The target is a nicotinic acid mononucleotide adenyltransferase from Flavobacteriales, or possibly one domain of it: MRILIIIALMVSISLSAQKKNSSEFIKEGKFTKVITYHENGQIAQTGFLKKNRLHGRWISFDKNGKKLAMGSYNSGKKNGQWFFWRGDNLIELVYKNNTIIDKVEWGNKNKVVLNNL

The starting design is a 67-residue helical minibinder: DIRGELFKFVAQYADDESFRKIYKLLKKLDEKKLTSAYSFVIRRISEGGESREEFFSSFLSKLKSLQ

A model of the two together, with the target as the first chain:
Amino acid sequence: MRILIIIALMVSISLSAQKKNSSEFIKEGKFTKVITYHENGQIAQTGFLKKNRLHGRWISFDKNGKKLAMGSYNSGKKNGQWFFWRGDNLIELVYKNNTIIDKVEWGNKNKVVLNNL
Amino acid sequence: DIRGELFKFVAQYADDESFRKIYKLLKKLDEKKLTSAYSFVIRRISEGGESREEFFSSFLSKLKSLQ
């Protein structure tokens, strides 16, 4: 069965690209912007490559346009602050070269008023 | 937890630059100031009529005033 590991959500780019045929690679100077799509045409992931490695800000979205994960890569490795949405919780991880060095979980409440903005 | 609700809101909807600035200021607020920040957000949402850019600019200014 599907095992969703919070830390691994951003690694699923290859899985999404393999299941759906639409991905865009747009050269922007020294970077290549990557956009992948869900089957309904909504954006699934955006990010950048530098020298064919994951680099810069990466964001993934669900089929309704809500963020699922965001953070930064440096030369293919997660680095700095990463945020993962799991249900109503926001999980903050801090990475250094793919190693988690800090974590915080925000919000275990059933309040959803702010989500409608 | 008010801080968590505000973080989730800002992380979801703010542009990246605004989020980074707001995150740093919001992290420093004590409970009384957090309540003030939360009330600001609720009031502005209920009033409506402003863009996300206008809202987050105003929210950033509010947070600076609470420092």

The site spans the target's strands and adjoining loops. Binder helix 1 lies against target Trp85, Leu90 and Trp106, while helix 2 covers target Met70 and Phe83 and reaches the charged target residues Arg57 and Glu92. All structures, gains, losses and ties described here are computed rather than measured. Target residues are identified as such; all others belong to the binder.

## Design 1: F9Q/Q12W

Here F9Q/Q12W sharply lowers predicted binding. In the starting design, Phe9 rests on target Leu114 and Leu117, and Gln12 hydrogen-bonds to the backbone of target Lys67. The variant cannot be placed reliably, so lost hydrophobic contact and crowding by tryptophan are only possible causes.

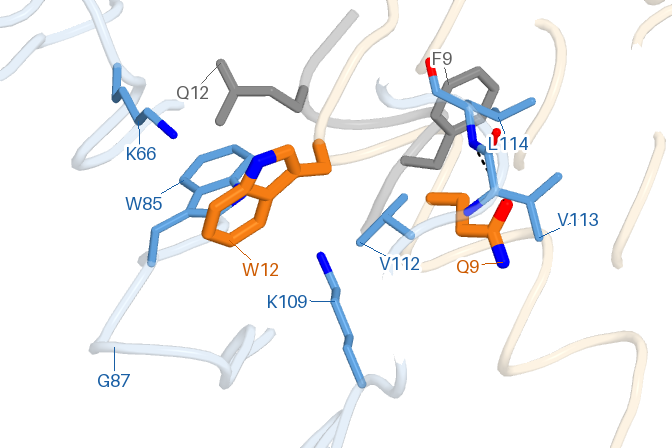
F9Q/Q12W near target Lys66, Trp85 and Leu114, with old side chains gray, new ones orange and target residues blue. In every panel, a dashed line is a polar contact in that particular model; the discussion ignores those that don't recur across predictions.

## Design 2: E5L/A11L

Relative to the running best, still the starting design, E5L/A11L gives a much poorer predicted binder. Glu5 only grazes the target, whereas Ala11 sits against target Trp85. Leucine may be too bulky there, although the variant's position is uncertain.

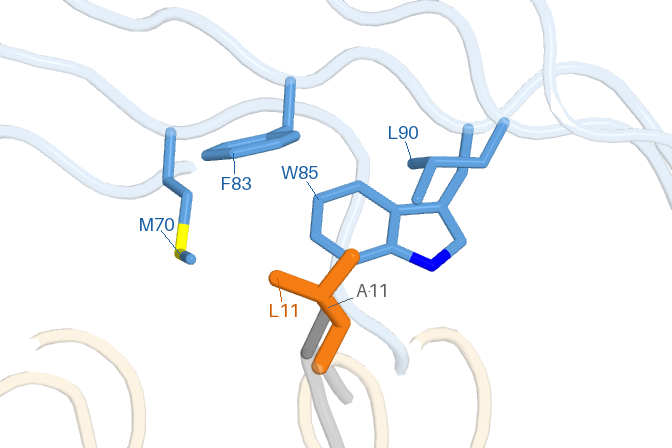
A11L among target Met70, Phe83, Trp85 and Leu90.

## Design 3: G4S/T35E

After G4S/T35E, predicted affinity is higher, and both mutations are carried forward. Ser4 rests against target Trp106, which glycine hardly reached, although Phe9 and Ile45 lose target Leu117. Position 35 has no lasting target contact. Both replacements also suit a helix better, which may contribute.

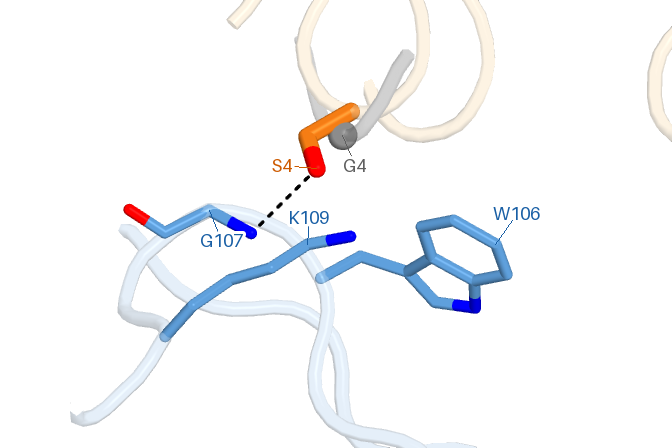
G4S beside target Trp106, Gly107 and Lys109.

## Design 4: F7I/D16P

Carrying F7I/D16P, the binder improves in predicted binding and becomes the running best. Ile7 keeps the contact with target Trp106, which Tyr23 now also reaches. Pro16 still lies against target Arg57, without aspartate's salt bridge. The smaller residue at 7 may let the helices settle around the target's tryptophan.

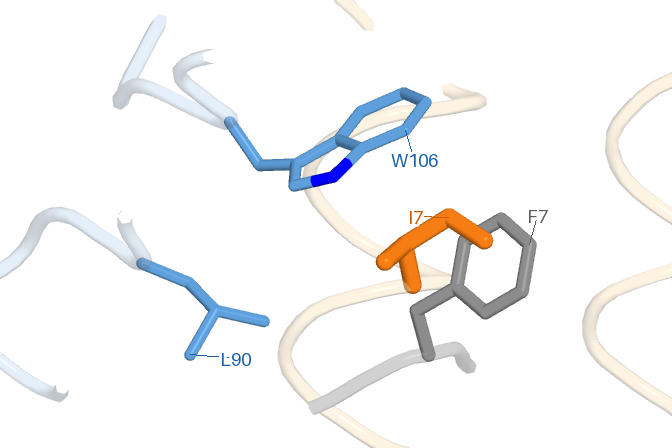
F7I with target Leu90 and Trp106.

## Design 5: Y23W/I42L

For Y23W/I42L, the computed result is a large loss of binding. Tyr23 touches target Phe83, Glu92 and Trp106 and hydrogen-bonds to the glutamate. Trp23 meets target Gln81 and Glu92 but loses that bond and both aromatic neighbours, suggesting that its larger ring fits poorly. Position 42 remains peripheral.

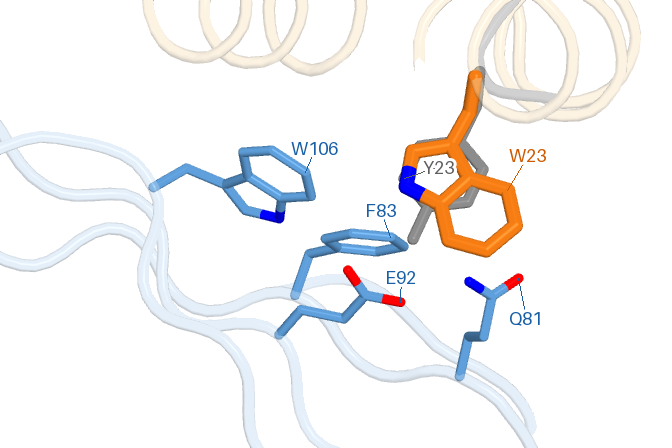
Y23W among target Gln81, Phe83, Glu92 and Trp106.

## Design 6: Q12N/F19M

Here Q12N/F19M greatly weakens modelled binding, leaving no dependable complex. Asparagine may be too short for Gln12's hydrogen bond to the backbone of target Lys67, and methionine lacks the flat ring that Phe19 lays on target Met70 and Phe83.

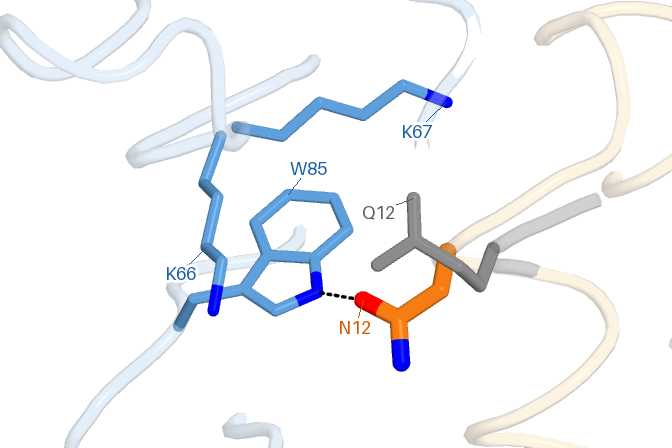
Q12N near target Lys66, Lys67 and Trp85.

## Design 7: L6I/I7L

Relative to the running best, L6I/I7L is expected to make a far poorer binder. Beforehand, Leu6 skims target Leu114 and Ile7 contacts target Trp106. The swap preserves size and hydrophobicity, so branching probably matters, but no trustworthy placement shows where.

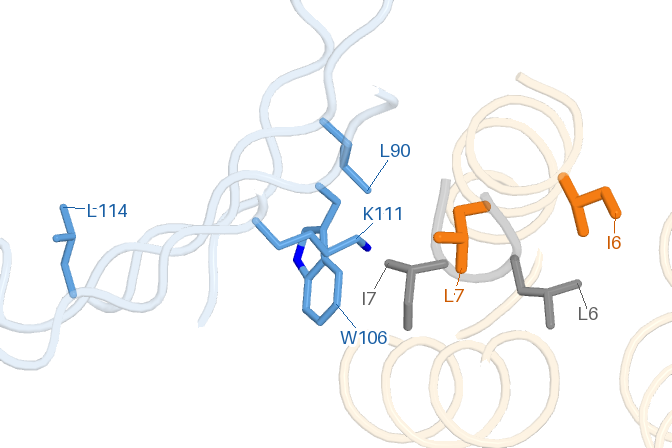
L6I/I7L with target Leu90, Trp106 and Leu114.

## Design 8: K8R/Y23F

After K8R/Y23F, computed affinity is lower. Arg8 retains lysine's hydrogen bond to the backbone of target Asp88 but loses the one to target Asn108. Phe23 keeps tyrosine's packing but, lacking the hydroxyl, cannot bond to target Glu92. Either loss could outweigh Glu5's new contact with target Val112.

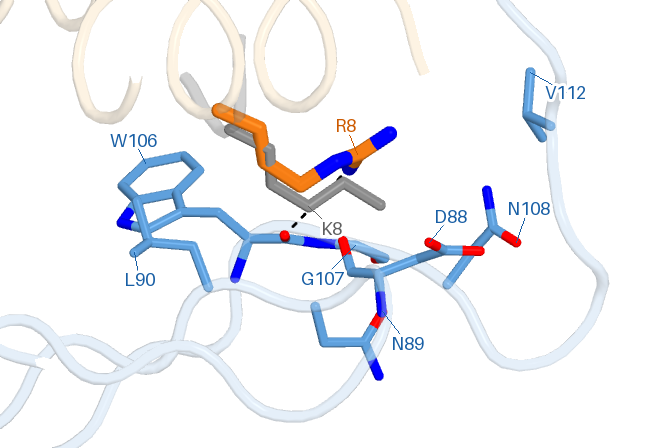
K8R near target Asp88, Leu90, Trp106 and Asn108.

## Design 9: S4H/Y13F

Carrying S4H/Y13F, the binder is severely impaired in predicted binding and has no well-defined placement. Histidine may crowd target Trp106 where Ser4 fits, while phenylalanine lacks the hydroxyl that probably makes Tyr13's hydrogen bond to the backbone of target Asn115.

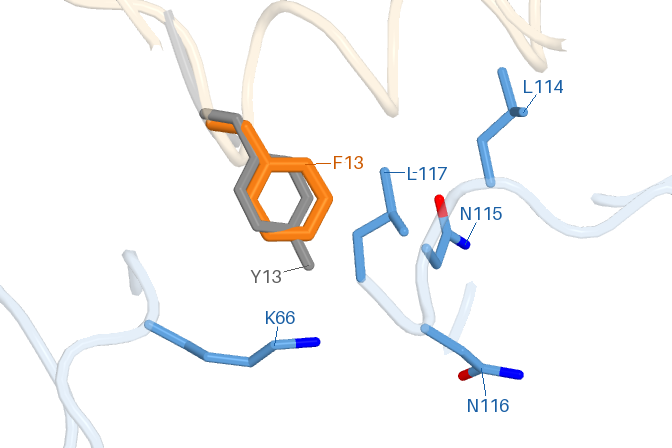
Y13F overlaid on the earlier design's pose, near target Lys66, Asn115 and Leu117.

## Design 10: R20L/Y38F

For R20L/Y38F, the predicted result is a gain in binding, and both mutations are kept. Arg20 had no stable partner on the target, whereas Leu20 covers target Met70 and Phe83, a plausible hydrophobic benefit. Pro16 also gains target Met70, and Ala11 takes over target Leu90 from Lys8. Position 38 loses its contact with target Leu114.

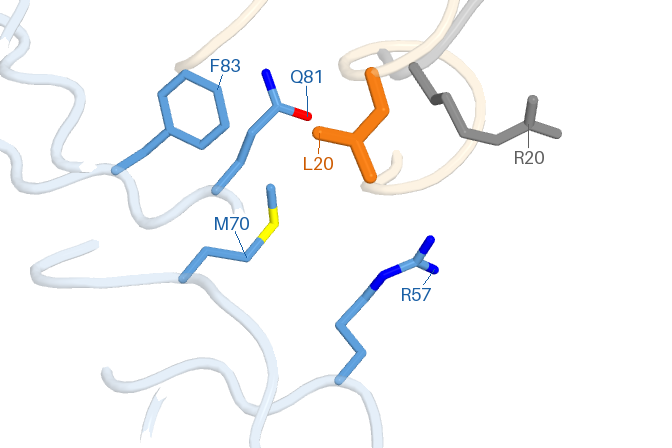
R20L among target Arg57, Met70, Gln81 and Phe83.

## Design 11: K8W/L20I

Here K8W/L20I lowers computed binding steeply. Trp8 keeps the bond to the backbone of target Asp88 and adds loop contacts, but Ile20 trades target Phe83 for target Arg57. Pro16 loses target Met70 and Tyr23 loses target Trp106, suggesting that helix 2 is less well seated.

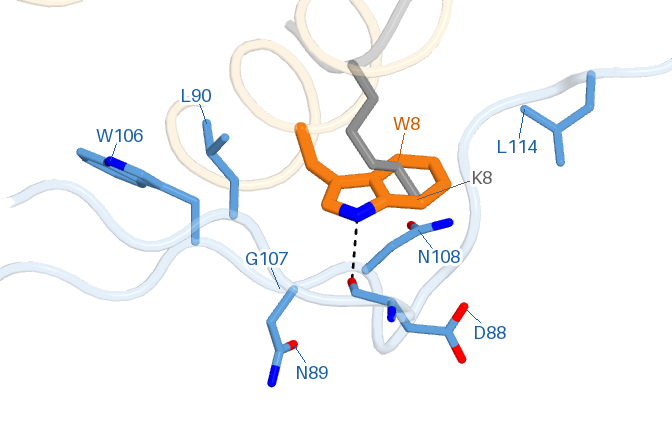
K8W beside target Asp88, Gly107 and Asn108.

## Design 12: Q12K/Y23R

Against the running best, Q12K/Y23R makes a much weaker predicted binder, with no reliable arrangement. Gln12 is by now only a marginal contact. Arg23 could in principle pair with target Glu92, but its charge may be unwelcome where tyrosine meets target Phe83 and Trp106.

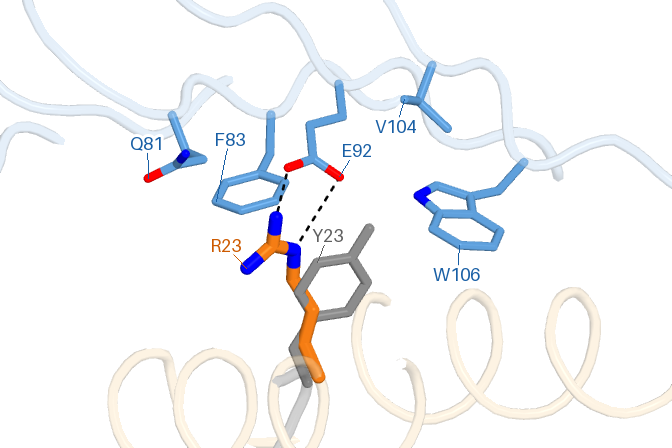
Y23R near target Phe83, Glu92 and Trp106.

## Design 13: R3M/K27R

After R3M/K27R, modelled affinity is far lower. Both positions still touch target Trp106, and Arg27 preserves lysine's salt bridge with target Glu92. Ser4 loses target Trp106 as Lys8 regains it. These small shifts do not explain so large a drop.

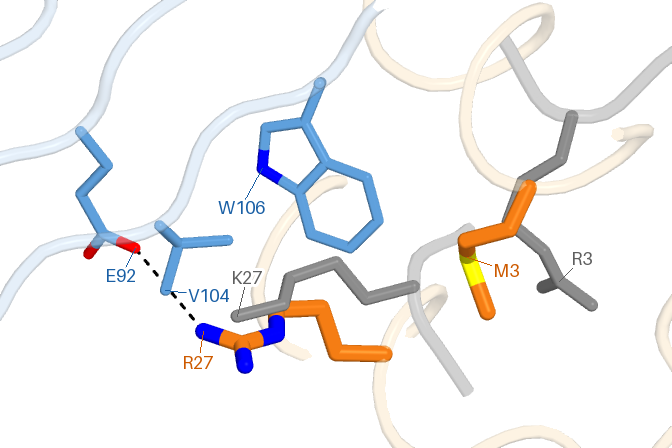
R3M/K27R with target Glu92, Val104 and Trp106.

## Design 14: R3Y/E17Q

Carrying R3Y/E17Q, the binder is greatly impaired in expected binding, and its placement is unresolved. A rigid tyrosine may fail to follow Arg3 along target Trp106, and Gln17 removes a negative charge near target Arg57.

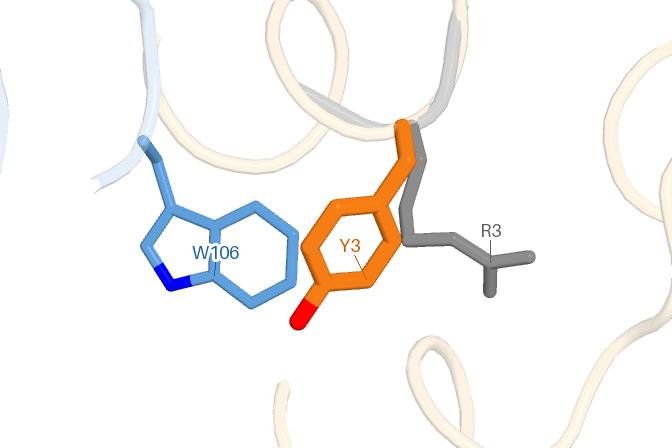
R3Y superimposed on the earlier design's pose, beside target Trp106.

## Design 15: R3W/Y23V

For R3W/Y23V, the prediction is a heavy loss of binding, without a credible complex. Tryptophan may be too broad to replace Arg3 against target Trp106, while valine, short and poor at forming helices, may miss Tyr23's contact with target Phe83.

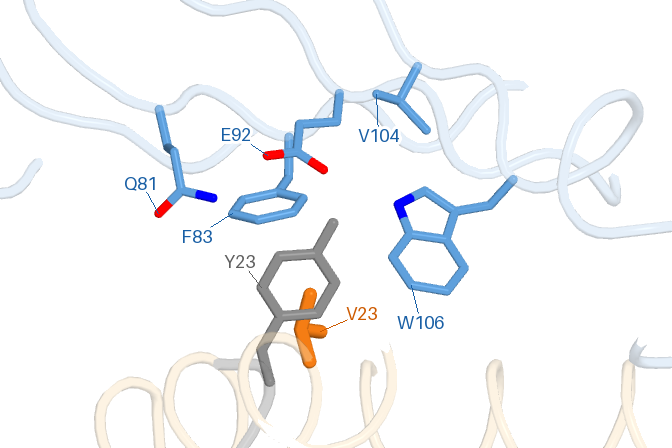
Y23V among target Phe83, Glu92 and Trp106.

## Design 16: R3Q/K27S

Here R3Q/K27S strongly reduces predicted binding. It removes two long, positive side chains from target Trp106, along with Lys27's salt bridge to target Glu92. Either may matter, but the variant's geometry is too uncertain to say.

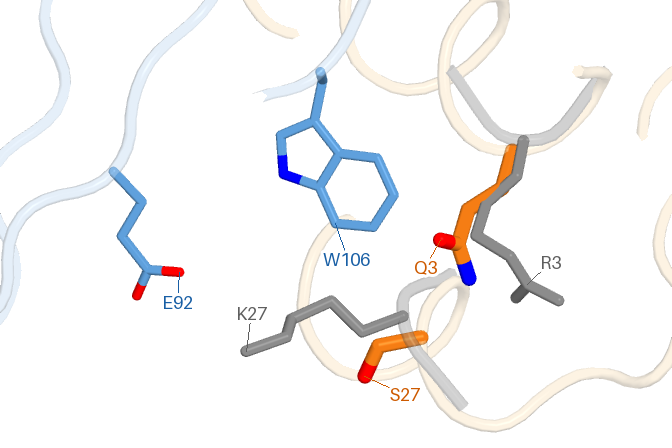
R3Q/K27S overlaid on the earlier design's pose, with target Glu92 and Trp106.

## Design 17: Y23L/I42Q

Relative to the running best, Y23L/I42Q makes a better predicted binder and is carried forward. Leu23 keeps only target Phe83, giving up tyrosine's packing and hydrogen bonds with target Glu92 and Trp106, so those bonds are dispensable here. Lys8 regains target Trp106, and position 42 makes no persistent contact. Leucine may simply match the hydrophobic surface in shape, although the contacts alone do not explain the gain.

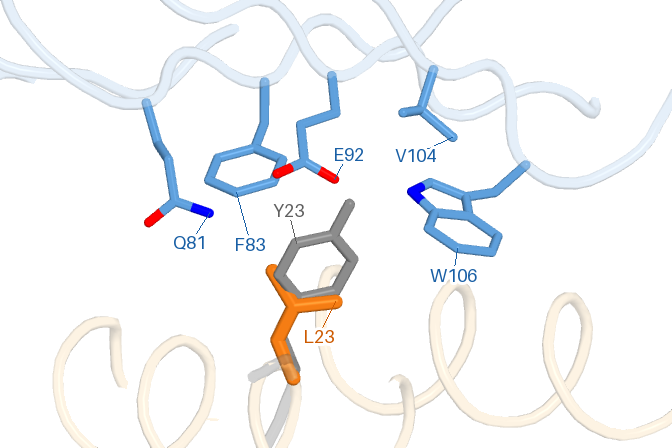
Y23L near target Phe83, Glu92 and Trp106.

## Design 18: E17D/S36K

After E17D/S36K, predicted affinity is about the same, and neither mutation is kept. Asp17 forms a salt bridge with target Arg57, which Glu17 only brushed, while position 36 stays off the interface. Competition from water may leave such a bridge worth little.

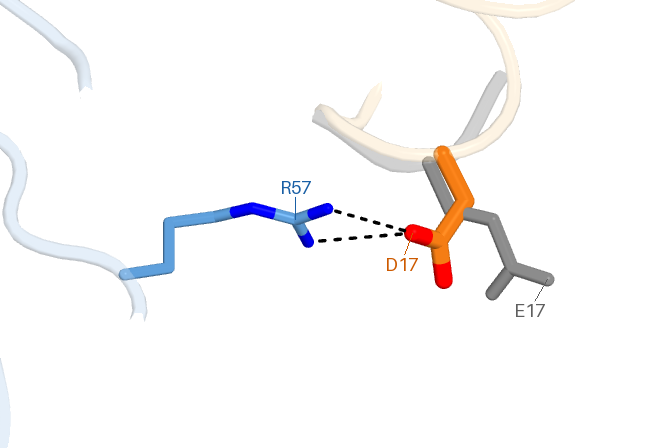
E17D beside target Arg57.

## Design 19: S36K/S46K

For S36K/S46K, computed binding is roughly level with the running best, which stands. Neither position holds a target contact as serine or lysine, consistent with the neutral result.

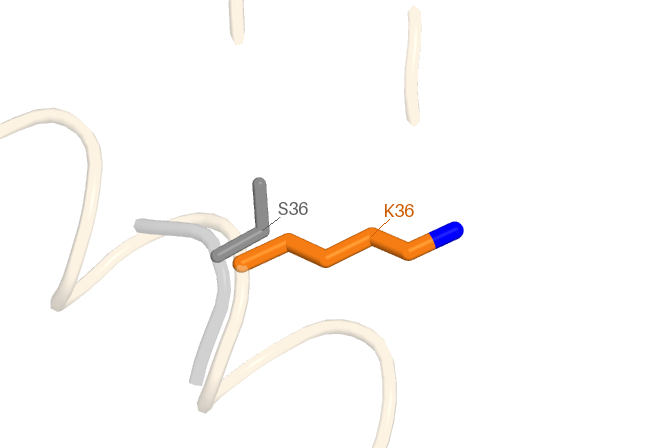
S36K, with no target residue near enough to be drawn.

## What the target wants

The overall best is design 17, which carries G4S/F7I/D16P/R20L/Y23L/T35E/Y38F/I42Q and is predicted to bind far better than the start, through a confidently modelled interface: DIRSELIKFVAQYADPESFLKILKLLKKLDEKKLESAFSFVQRRISEGGESREEFFSSFLSKLKSLQ

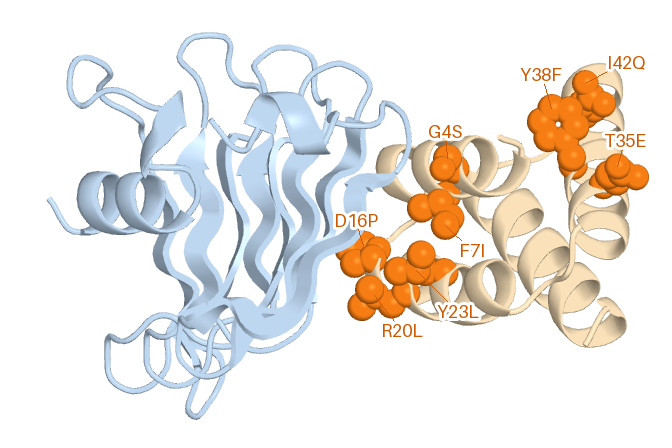
The final complex, with the target pale blue, the binder pale orange and side chains changed from the start as orange spheres.

The predictions favor covering two hydrophobic regions. Around target Trp106, they favor a long, positive Arg3, a small Ser4 and a branched Ile7, together with Lys8, which bonds to the backbone of target Asp88, and Lys27, which pairs with target Glu92. Over target Met70 and Phe83, they favor a nonpolar face of Pro16, Phe19, Leu20 and Leu23. Nearby, a small Ala11 fits against target Trp85 and Leu90, and Gln12 reaches the backbone of target Lys67.

Shape appears to matter more than added polar contacts, since neither an extra salt bridge to target Arg57 nor lysines away from the interface come with a predicted gain. The predictions disfavor designs that replace Arg3, enlarge positions 4, 8 or 11, exchange leucine and isoleucine at 7 or 20, or put tryptophan, phenylalanine, arginine or valine at 23. Because every mutation comes paired with another, each of these single-position preferences remains an inference.